# Mutations in a nanobody against a katanin p80 domain protein

The target was the katanin p80 subunit C-terminal domain-containing protein from Spermatophyta.

Target sequence: MVVQQMWGRKDVKGLISALEKMSDHAVSADIVGVLIDKSDIITLDLCTCLLPVLTSLLDSKMDRHLGICMEILLKLVKTFGPLIHSTLSAGPSVGIDIQAEQRLERCNLCFIELEKISRSLLSLTRKGGSIAKSALELNLALQGMDKFMQSNMKNHSLD

Starting nanobody, numbered sequentially along the chain: QLQLVESGGGLVQPGGSLRLSCAASGFTFSRFLMAWVRQPHGKGLEYIATILSSGSRTWYSDSVKGRFTISRDNAKNTLYLQMNSLKPEDTAMYYCARLFIRGGFRRVSYKGQGTQVTVSS

The predicted pose of the binder on its target:
């Protein structure tokens, strides 16, 4: 009921924020299930809010929640992964570019959650069945960002 | 207001140990990559150790690998550095730093005021 009221008011960001605060896997899975079919409304800004909810949903013990979660995660990684990679790889801009700095911050926030998700996938690949297949597919989609996820980082800059 | 407040530095003899702490406030600590960096007197900053937001992966410079351990407690918004087998070469100002990725590298977005570590006989 609250969910449908917020959807009808087109306050999707407010809805996602409420999901994070409630920490209810069943409600989160239901909302995420609706979002799978409405992926055209998911912007980078919404992605920054949605990923923490999906990170938490991967802790669910219900296979239905895990399946829904990994399905939307795969969509998000395929849609936004190239943008995140290119933004994190881009050098400093000349002058002040507020929009580019906001995009960089959002991409950094998304990456931080994707790193947590990547760790969670290790245990899921061992479960077998459709969950393991989905986890493997998602892990392959994340390979494009492997250089940012490596534990052995060299050539740090203190600029 | 964003703050990183380091503590736990001091004077210690070679071979000794210290544990540094960094209290973070004004941002969602659990969402950020963190590091310890140090600056020996009259020299530039160097990375010592980094840790991912979850604590799941760490990196250490060759100069401290095996002697220092970075860790975090996201519930307490605190970053730690356990320093063992300290050498005079470890004498420096030690800073807690929040990281972000730009240009393909992890870079400091904020740095604290620092805590002095002096290793001397």
């Amino acid at each position: 009921m609250v969910v449908q009221q917020m959807w009808g008011r087109k306050d999707v960001k407010g809805l996602i924020s409420a999901l994070e605060k409630m920490s209810d896997h069943a409600v989160s899975a239901d909302i995420v299930g609706v979002l799978i079919d409405k992926s055209d409304i998911i912007t980078l800004d919404l992605c920054t809010c949605l990923l923490p909810v999906l990170t938490s949903l991967l802790d669910s013990k219900m296979d239905r929640h895990l399946g829904i979660c990994m399905e939307i995660l795969l969509k998000l990684v395929k849609t936004f992964g190239p943008l995140i990679h290119s933004t994190l790889s881009a050098g400093p801009s000349v002058g002040i570019d507020i929009q580019a700095e906001q995009r960089l911050e959002r991409c950094n926030l998304c990456f931080i959650e994707l790193e947590k998700i990547s760790r969670s996938l290790l245990s899921l690949t061992r479960k077998g069945g459709s969950i393991a297949k989905s986890a493997l597919e998602l892990n392959l989609a994340l390979q494009g960002m492997d250089k940012f996820m490596q534990s052995n980082m060299k050539n740090h800059s203190l600029d | 207001q964003l703050q990183l407040v380091e503590s736990g530095g001091g004077l210690v003899q070679p071979g000794g140990s210290l544990r540094l702490s960094c209290a973070a406030s004004g941002f969602t600590f659990s969402r950020f990559l963190m590091a310890w960096v140090r600056q020996p007197h009259g020299k530039g900053l160097e990375y010592i150790a980094t840790i991912l937001s979850s604590g799941s992966r760490t990196w250490y410079s060759d100069s401290v690998k095996g002697r220092f351990t970075i860790s975090r407690d996201n519930a307490k918004n605190t970053l730690y550095l356990q320093m063992n087998s300290l050498k005079p070469e470890d004498t420096a100002m030690y800073y807690c730093a929040r990281l972000f990725i730009r240009g393909g590298f992890r870079r400091v977005s904020y740095k604290g005021q620092g805590t002095q570590v002096t290793v001397s006989s």

Every structure and every effect on binding described here came from computation, not from experiment.

## Arg31Tyr and Ile101Arg

In the starting binder, the first incumbent, Arg31 formed a salt bridge with target Glu20 and lay against Pro52. Binder Ile101 sat among target Leu88, Phe111 and Phe148, its backbone hydrogen-bonded to Asn108. The double mutant was predicted to engage the target less strongly than the incumbent did. It had no reliable pose. Burying a charge in that hydrophobic cluster was a plausible cause, but so was losing the salt bridge.

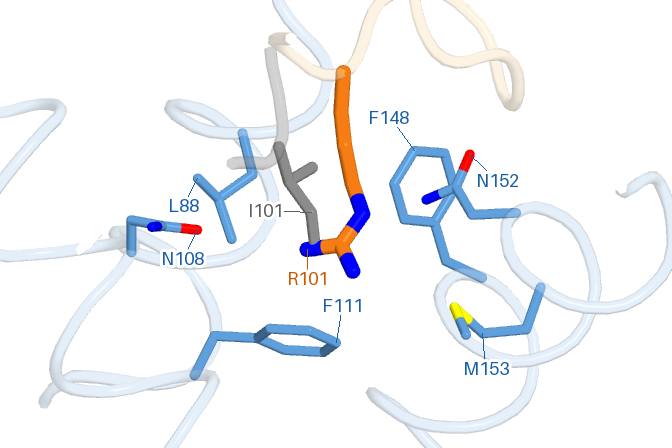
Ile101Arg near target Leu88, Phe111 and Phe148, with the old side chain gray, the new one orange and target residues blue. The close-ups each come from a single predicted structure, whose polar contacts are dashed; the text follows the consensus of the predictions, so the two can differ.

## Gly103Ile

Binder Gly103 made main-chain hydrogen bonds to the backbone of target Leu88 and Ala90. The computed affinity with Gly103Ile trailed that of the incumbent. No convincing complex emerged, perhaps because so close an approach between backbones left little room for a branched side chain.

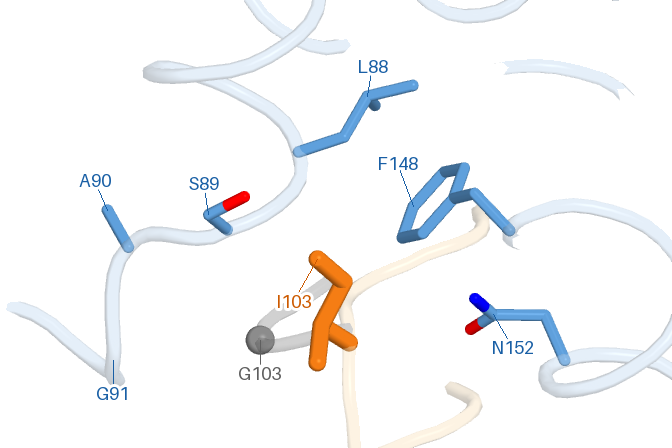
Gly103Ile beside target Leu88, Ser89, Ala90 and Gly91.

## Arg102Ile

Binder Arg102 paired with target Glu101 and rested against Pro92 and Leu104. With Arg102Ile applied, contact with the target was expected to weaken. The mutant could not be placed with confidence. Isoleucine has neither the charge nor the reach of arginine, so the missing salt bridge was the likely cost.

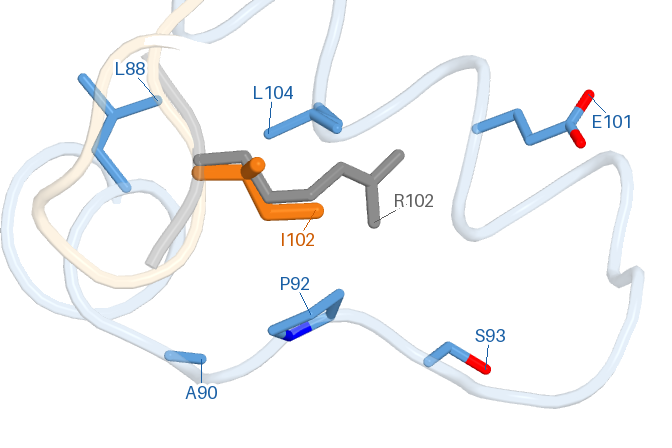
Arg102Ile with target Pro92, Glu101 and Leu104.

## Arg106Ile

Binder Arg106 leaned on target Met153 and had no charged partner. Under Arg106Ile, predicted affinity went up sharply, and this mutant became the incumbent.

The isoleucine nestled against target Asn152, Met153 and His156, while its main chain bonded to the backbone of Asn155 and Ser157. A compact hydrophobic residue probably let this end of the target settle closer to the binder's loop. Other contacts shifted too: binder Thr50 reached target Met153, binder Arg57 left target Met149 and Ser151, and binder Arg31 exchanged target Glu20 for contacts including Thr48 and Leu109.

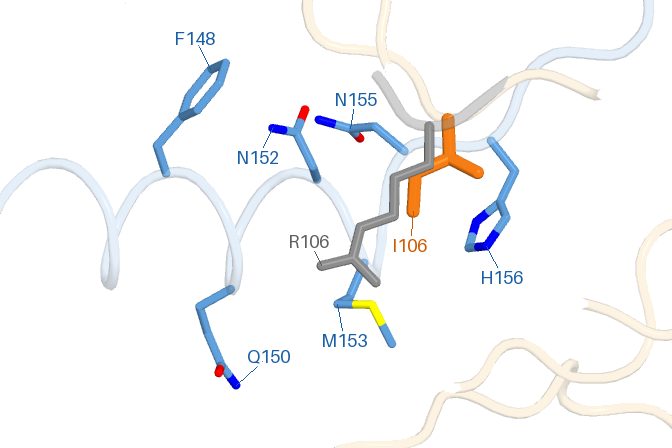
Arg106Ile among target Asn152, Met153, Asn155 and His156.

## Leu52Gln

Binder Leu52 lay against target Glu115, Met149 and Met153. The modelled complex bearing Leu52Gln was about as tight as that of the incumbent, which was retained. Glutamine hydrogen-bonded to target Glu115 and touched Lys116, but left both methionines. Binder Ser30 and Tyr47 also lost their holds on target Lys116 and Ser157, respectively, so gains and losses apparently cancelled.

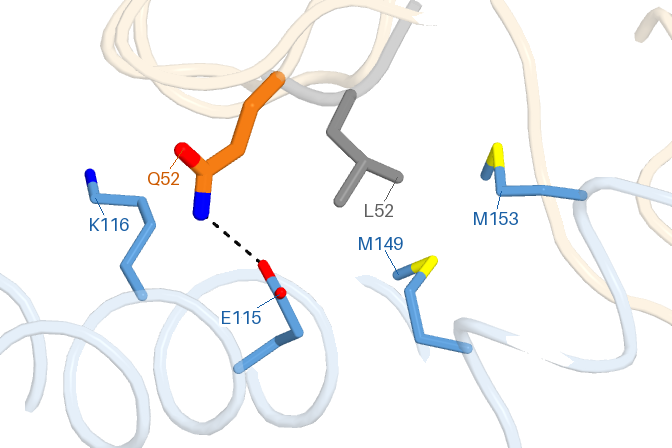
Leu52Gln with target Glu115, Lys116, Met149 and Met153.

## Arg31Lys and Val108Ser

Binder Arg31 now formed a salt bridge with target Glu113, bonded to the Thr48 backbone and touched Pro52 and Leu109. Binder Val108 only grazed target Ser157 and Leu158. This mutant was predicted to engage the target less strongly than the incumbent did.

Lysine kept only the contact with target Leu109, and serine stayed as peripheral as valine. That suggested a lone amine could not replace the guanidinium group, although the mutations were not separated, and binder Ser30 and Tyr47 lost hydrogen bonds as well.

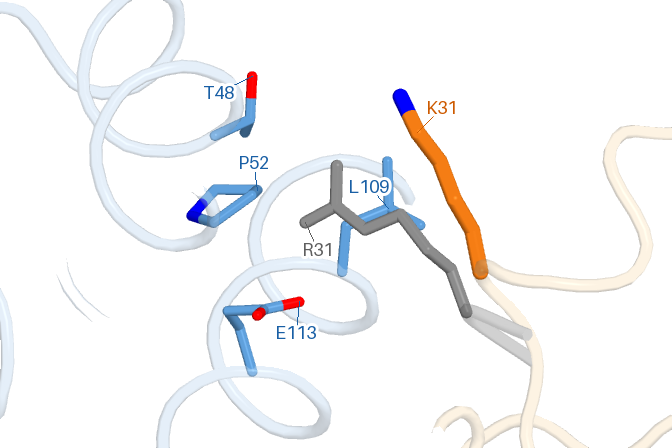
Arg31Lys with target Thr48, Pro52, Leu109 and Glu113.

## Phe32Tyr and Leu52Gln

Binder Phe32 rested on target Leu109, and binder Leu52 on target Glu115, Met149 and Met153. The computed affinity conferred by the pair exceeded that of the incumbent, and both mutations were carried forward.

Tyrosine preserved the ring contact and added a hydrogen bond to target Glu105, while glutamine made the same trade as before. Because Leu52Gln alone had been neutral, the gain most likely came from the tyrosine hydroxyl finding a carboxylate.

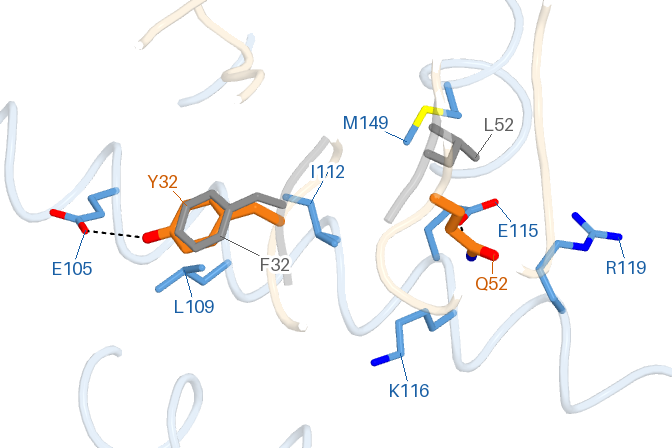
Phe32Tyr and Leu52Gln with target Glu105, Leu109, Glu115 and Lys116.

## Ser53Glu

Binder Ser53 made only glancing contact with target Ile112 and Lys116. With Ser53Glu applied, binding was expected to weaken greatly, and no dependable pose was found. The slight original contacts did not explain this. A longer acidic side chain may have been crowded, or repelled by nearby target Glu113.

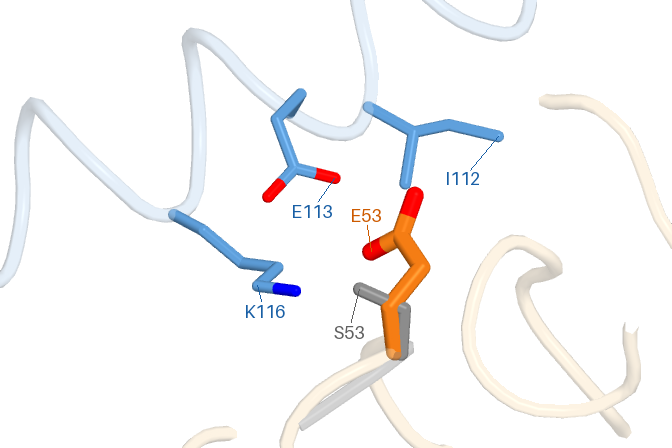
Ser53Glu laid onto the incumbent's pose, near target Ile112, Glu113 and Lys116.

## Arg102Trp

Binder Arg102 still paired with target Glu101 and lay along Leu104. Under Arg102Trp, predicted affinity went down steeply, leaving the binding mode uncertain. Both an aliphatic and an aromatic replacement had now fared worse, suggesting that hydrophobic surface could not make up for the charge.

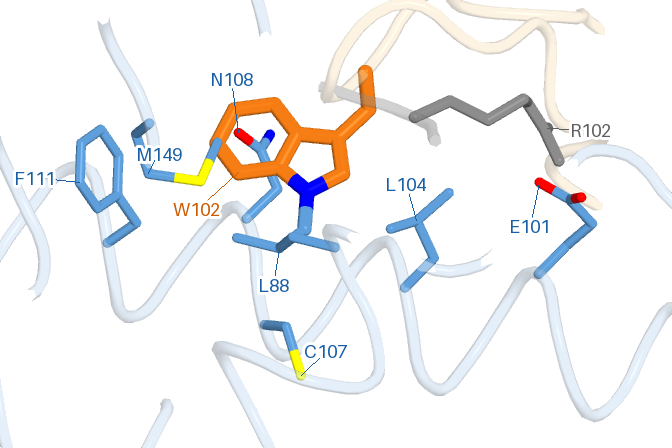
Arg102Trp near target Leu88, Glu101, Leu104 and Asn108.

## Phe100Lys

The ring of binder Phe100 lay against target Leu104. The complex bearing Phe100Lys was predicted to be far looser than the incumbent's. There was no trustworthy pose to inspect, but a flexible, charged side chain was presumably a poor cover for that leucine.

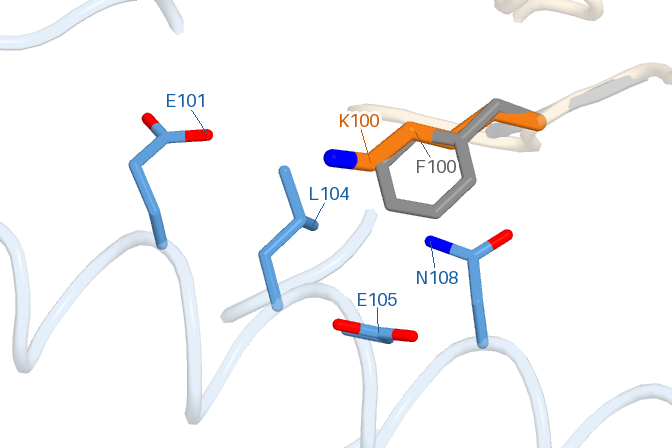
Phe100Lys superposed on the incumbent's pose, with target Glu101, Leu104, Glu105 and Asn108.

## Gly104Ile

Binder Gly104 shared a backbone hydrogen bond with target Leu88. The Gly104Ile mutant was computed to engage the target far less strongly than the incumbent did, and it found no well-defined position. As with its neighbor, glycine probably allowed a turn or a close approach that isoleucine could not.

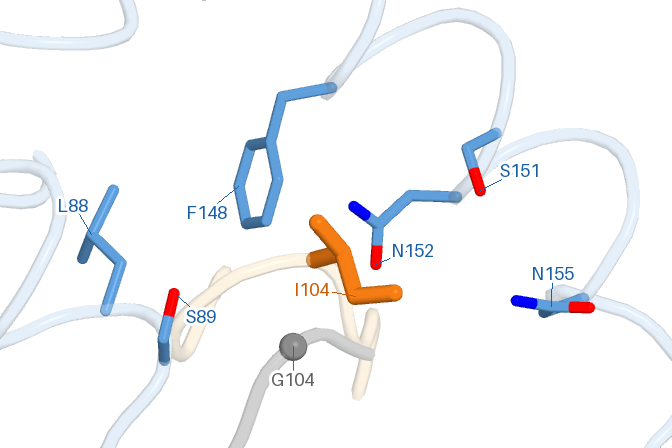
Gly104Ile laid onto the incumbent's pose, near target Leu88, Ser89, Phe148 and Asn152.

## Ser54Asp

Binder Ser54 touched target Lys116. The predicted affinity conferred by Ser54Asp exceeded that of the incumbent, and the mutant took its place.

Aspartate kept the contact, and neighboring binder Ser53 gained a hydrogen bond to the same lysine, though binder Thr50 lost one to target His156. No salt bridge appeared, but a negative charge near the lysine may have attracted it and helped position it for the serine.

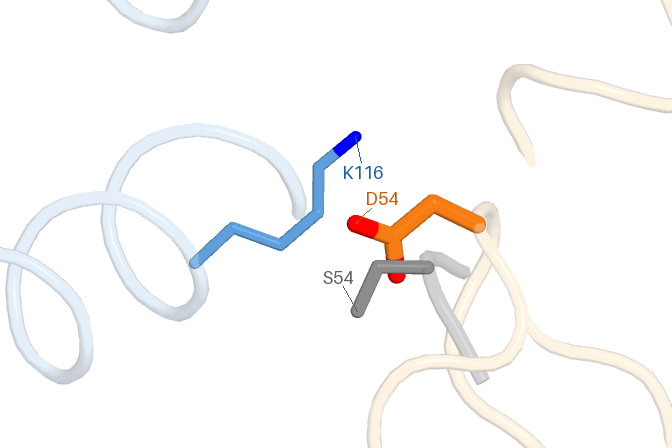
Ser54Asp beside target Lys116.

## Phe105Glu

Binder Phe105 lay against target Ser157. With Phe105Glu applied, binding was expected to persist essentially unchanged, and the incumbent stayed. Glutamate merely brushed target Phe148 and Asn152. Tolerance of so different a residue implied that this side chain contributed little.

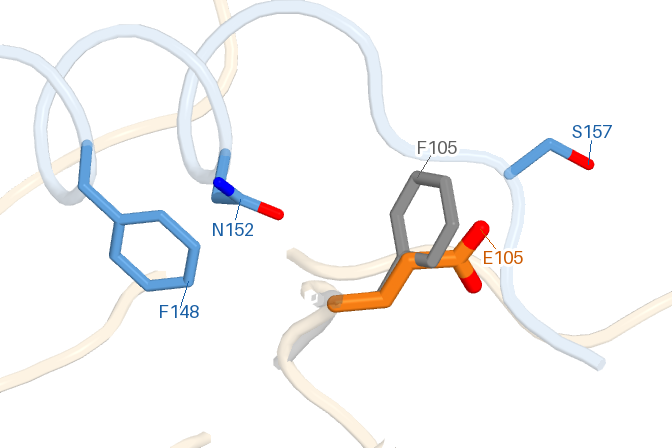
Phe105Glu with target Phe148, Asn152 and Ser157.

## Arg31Glu

In this incumbent, binder Arg31 again paired with target Glu20 and touched Pro52. Under Arg31Glu, computed affinity went down markedly, and no credible pose remained. Reversing the charge probably turned attraction into repulsion beside target Glu20 and Glu113. Made alone, this mutation tied a loss directly to position 31.

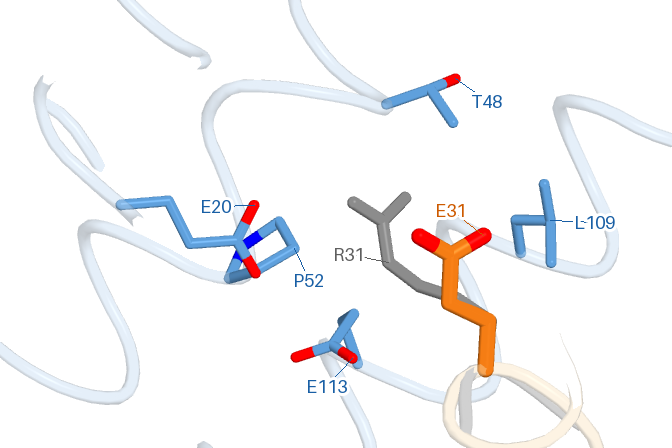
Arg31Glu superposed on the incumbent's pose, with target Glu20, Pro52 and Glu113.

## Gln52Leu and Ile101Leu

Binder Gln52 hydrogen-bonded to target Glu115 and the Ile112 backbone, and touched Lys116. Binder Ile101 occupied the cluster of target Leu88, Phe111 and Phe148. The complex bearing both leucines was predicted to be looser than the incumbent's.

Binder Leu101 kept all of isoleucine's partners. Binder Leu52 touched target Glu115 and Lys116 without hydrogen bonding, and binder Ser53 lost its bond to that lysine. These polar losses offered one explanation, but the two residues at position 52 had been equivalent earlier, and a poorer fit at 101 could not be excluded.

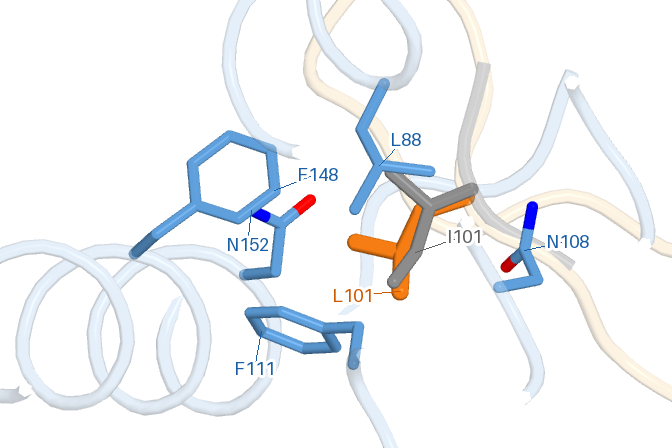
Ile101Leu among target Leu88, Asn108, Phe111 and Phe148.

## Arg31Thr and Gly104Pro

Binder Arg31 contacted target Glu20 and Pro52, while binder Gly104 bonded to the backbone of target Leu88. The double mutant was predicted to engage the target far less strongly than the incumbent did.

Threonine scarcely reached the target and made no salt bridge. Proline, which lacks an amide hydrogen and restricts the main chain, lost the backbone bond. Either could have been responsible, and new contacts from binder Ser56, Arg57 and Trp59 evidently did not compensate.

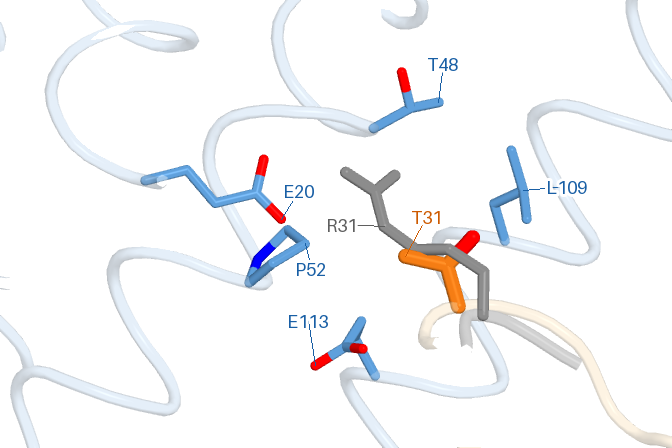
Arg31Thr with target Glu20, Pro52 and Leu109.

## Ile101Met

Binder Ile101 sat against target Leu88, Phe111 and Phe148, with its backbone bonded to Asn108. The modelled affinity conferred by Ile101Met roughly equalled that of the incumbent, which was kept. Methionine reproduced all of these contacts, probably because its flexible, nonpolar chain could adapt to the same space.

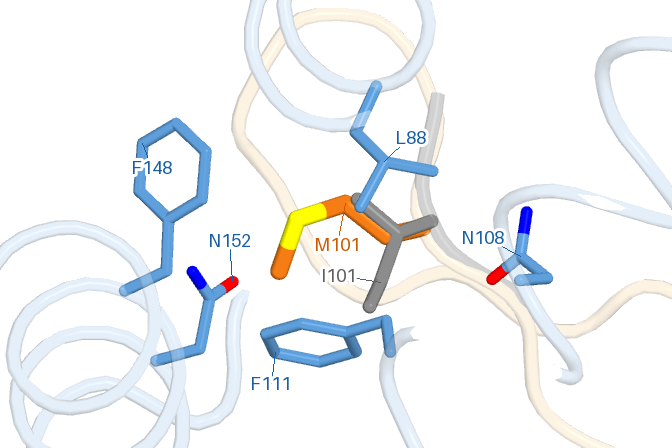
Ile101Met among target Leu88, Asn108, Phe111 and Phe148.

## Phe32Tyr, Leu52Gln, Ser54Asp and Arg106Ile together

The best design carried these four mutations and was predicted to bind far more strongly than the starting nanobody, in a confidently modelled pose.

Final sequence: QLQLVESGGGLVQPGGSLRLSCAASGFTFSRYLMAWVRQPHGKGLEYIATIQSDGSRTWYSDSVKGRFTISRDNAKNTLYLQMNSLKPEDTAMYYCARLFIRGGFIRVSYKGQGTQVTVSS

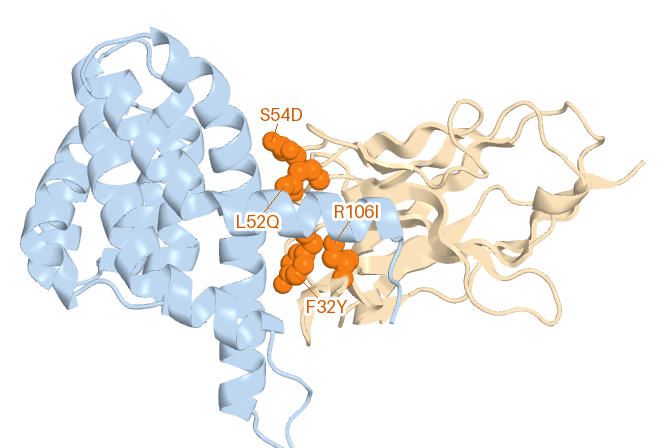
The whole final complex, with the target pale blue, the binder pale orange and the side chains changed by Phe32Tyr, Leu52Gln, Ser54Asp and Arg106Ile as orange spheres.

In the binder's long third loop, the predictions favored phenylalanine at 100 against target Leu104, arginine at 102 for target Glu101, and glycines at 103 and 104 to meet the target backbone around Leu88. Binder position 101 suited a hydrophobic residue, isoleucine or methionine, facing target Leu88, Phe111 and Phe148. The largest gain came from isoleucine at 106, which finished against target Phe148, Asn152 and Met153. Binder position 105 accepted either a ring or an acid.

In the other loops, they favored polar partners for the target's charges: arginine at 31 for target Glu20 or Glu113, tyrosine at 32 for target Glu105, and a small serine at 53 with aspartate at 54 beside target Lys116. Glutamine at 52 fitted target Glu115, though it brought no gain alone.

They argued against glutamate at binder positions 31 and 53, lysine at 100, hydrophobic replacements at 102 and bulk at either glycine. Arginine or leucine at 101, proline at 104 and the other replacements at 31 also looked unfavorable, but that evidence came only from double mutants.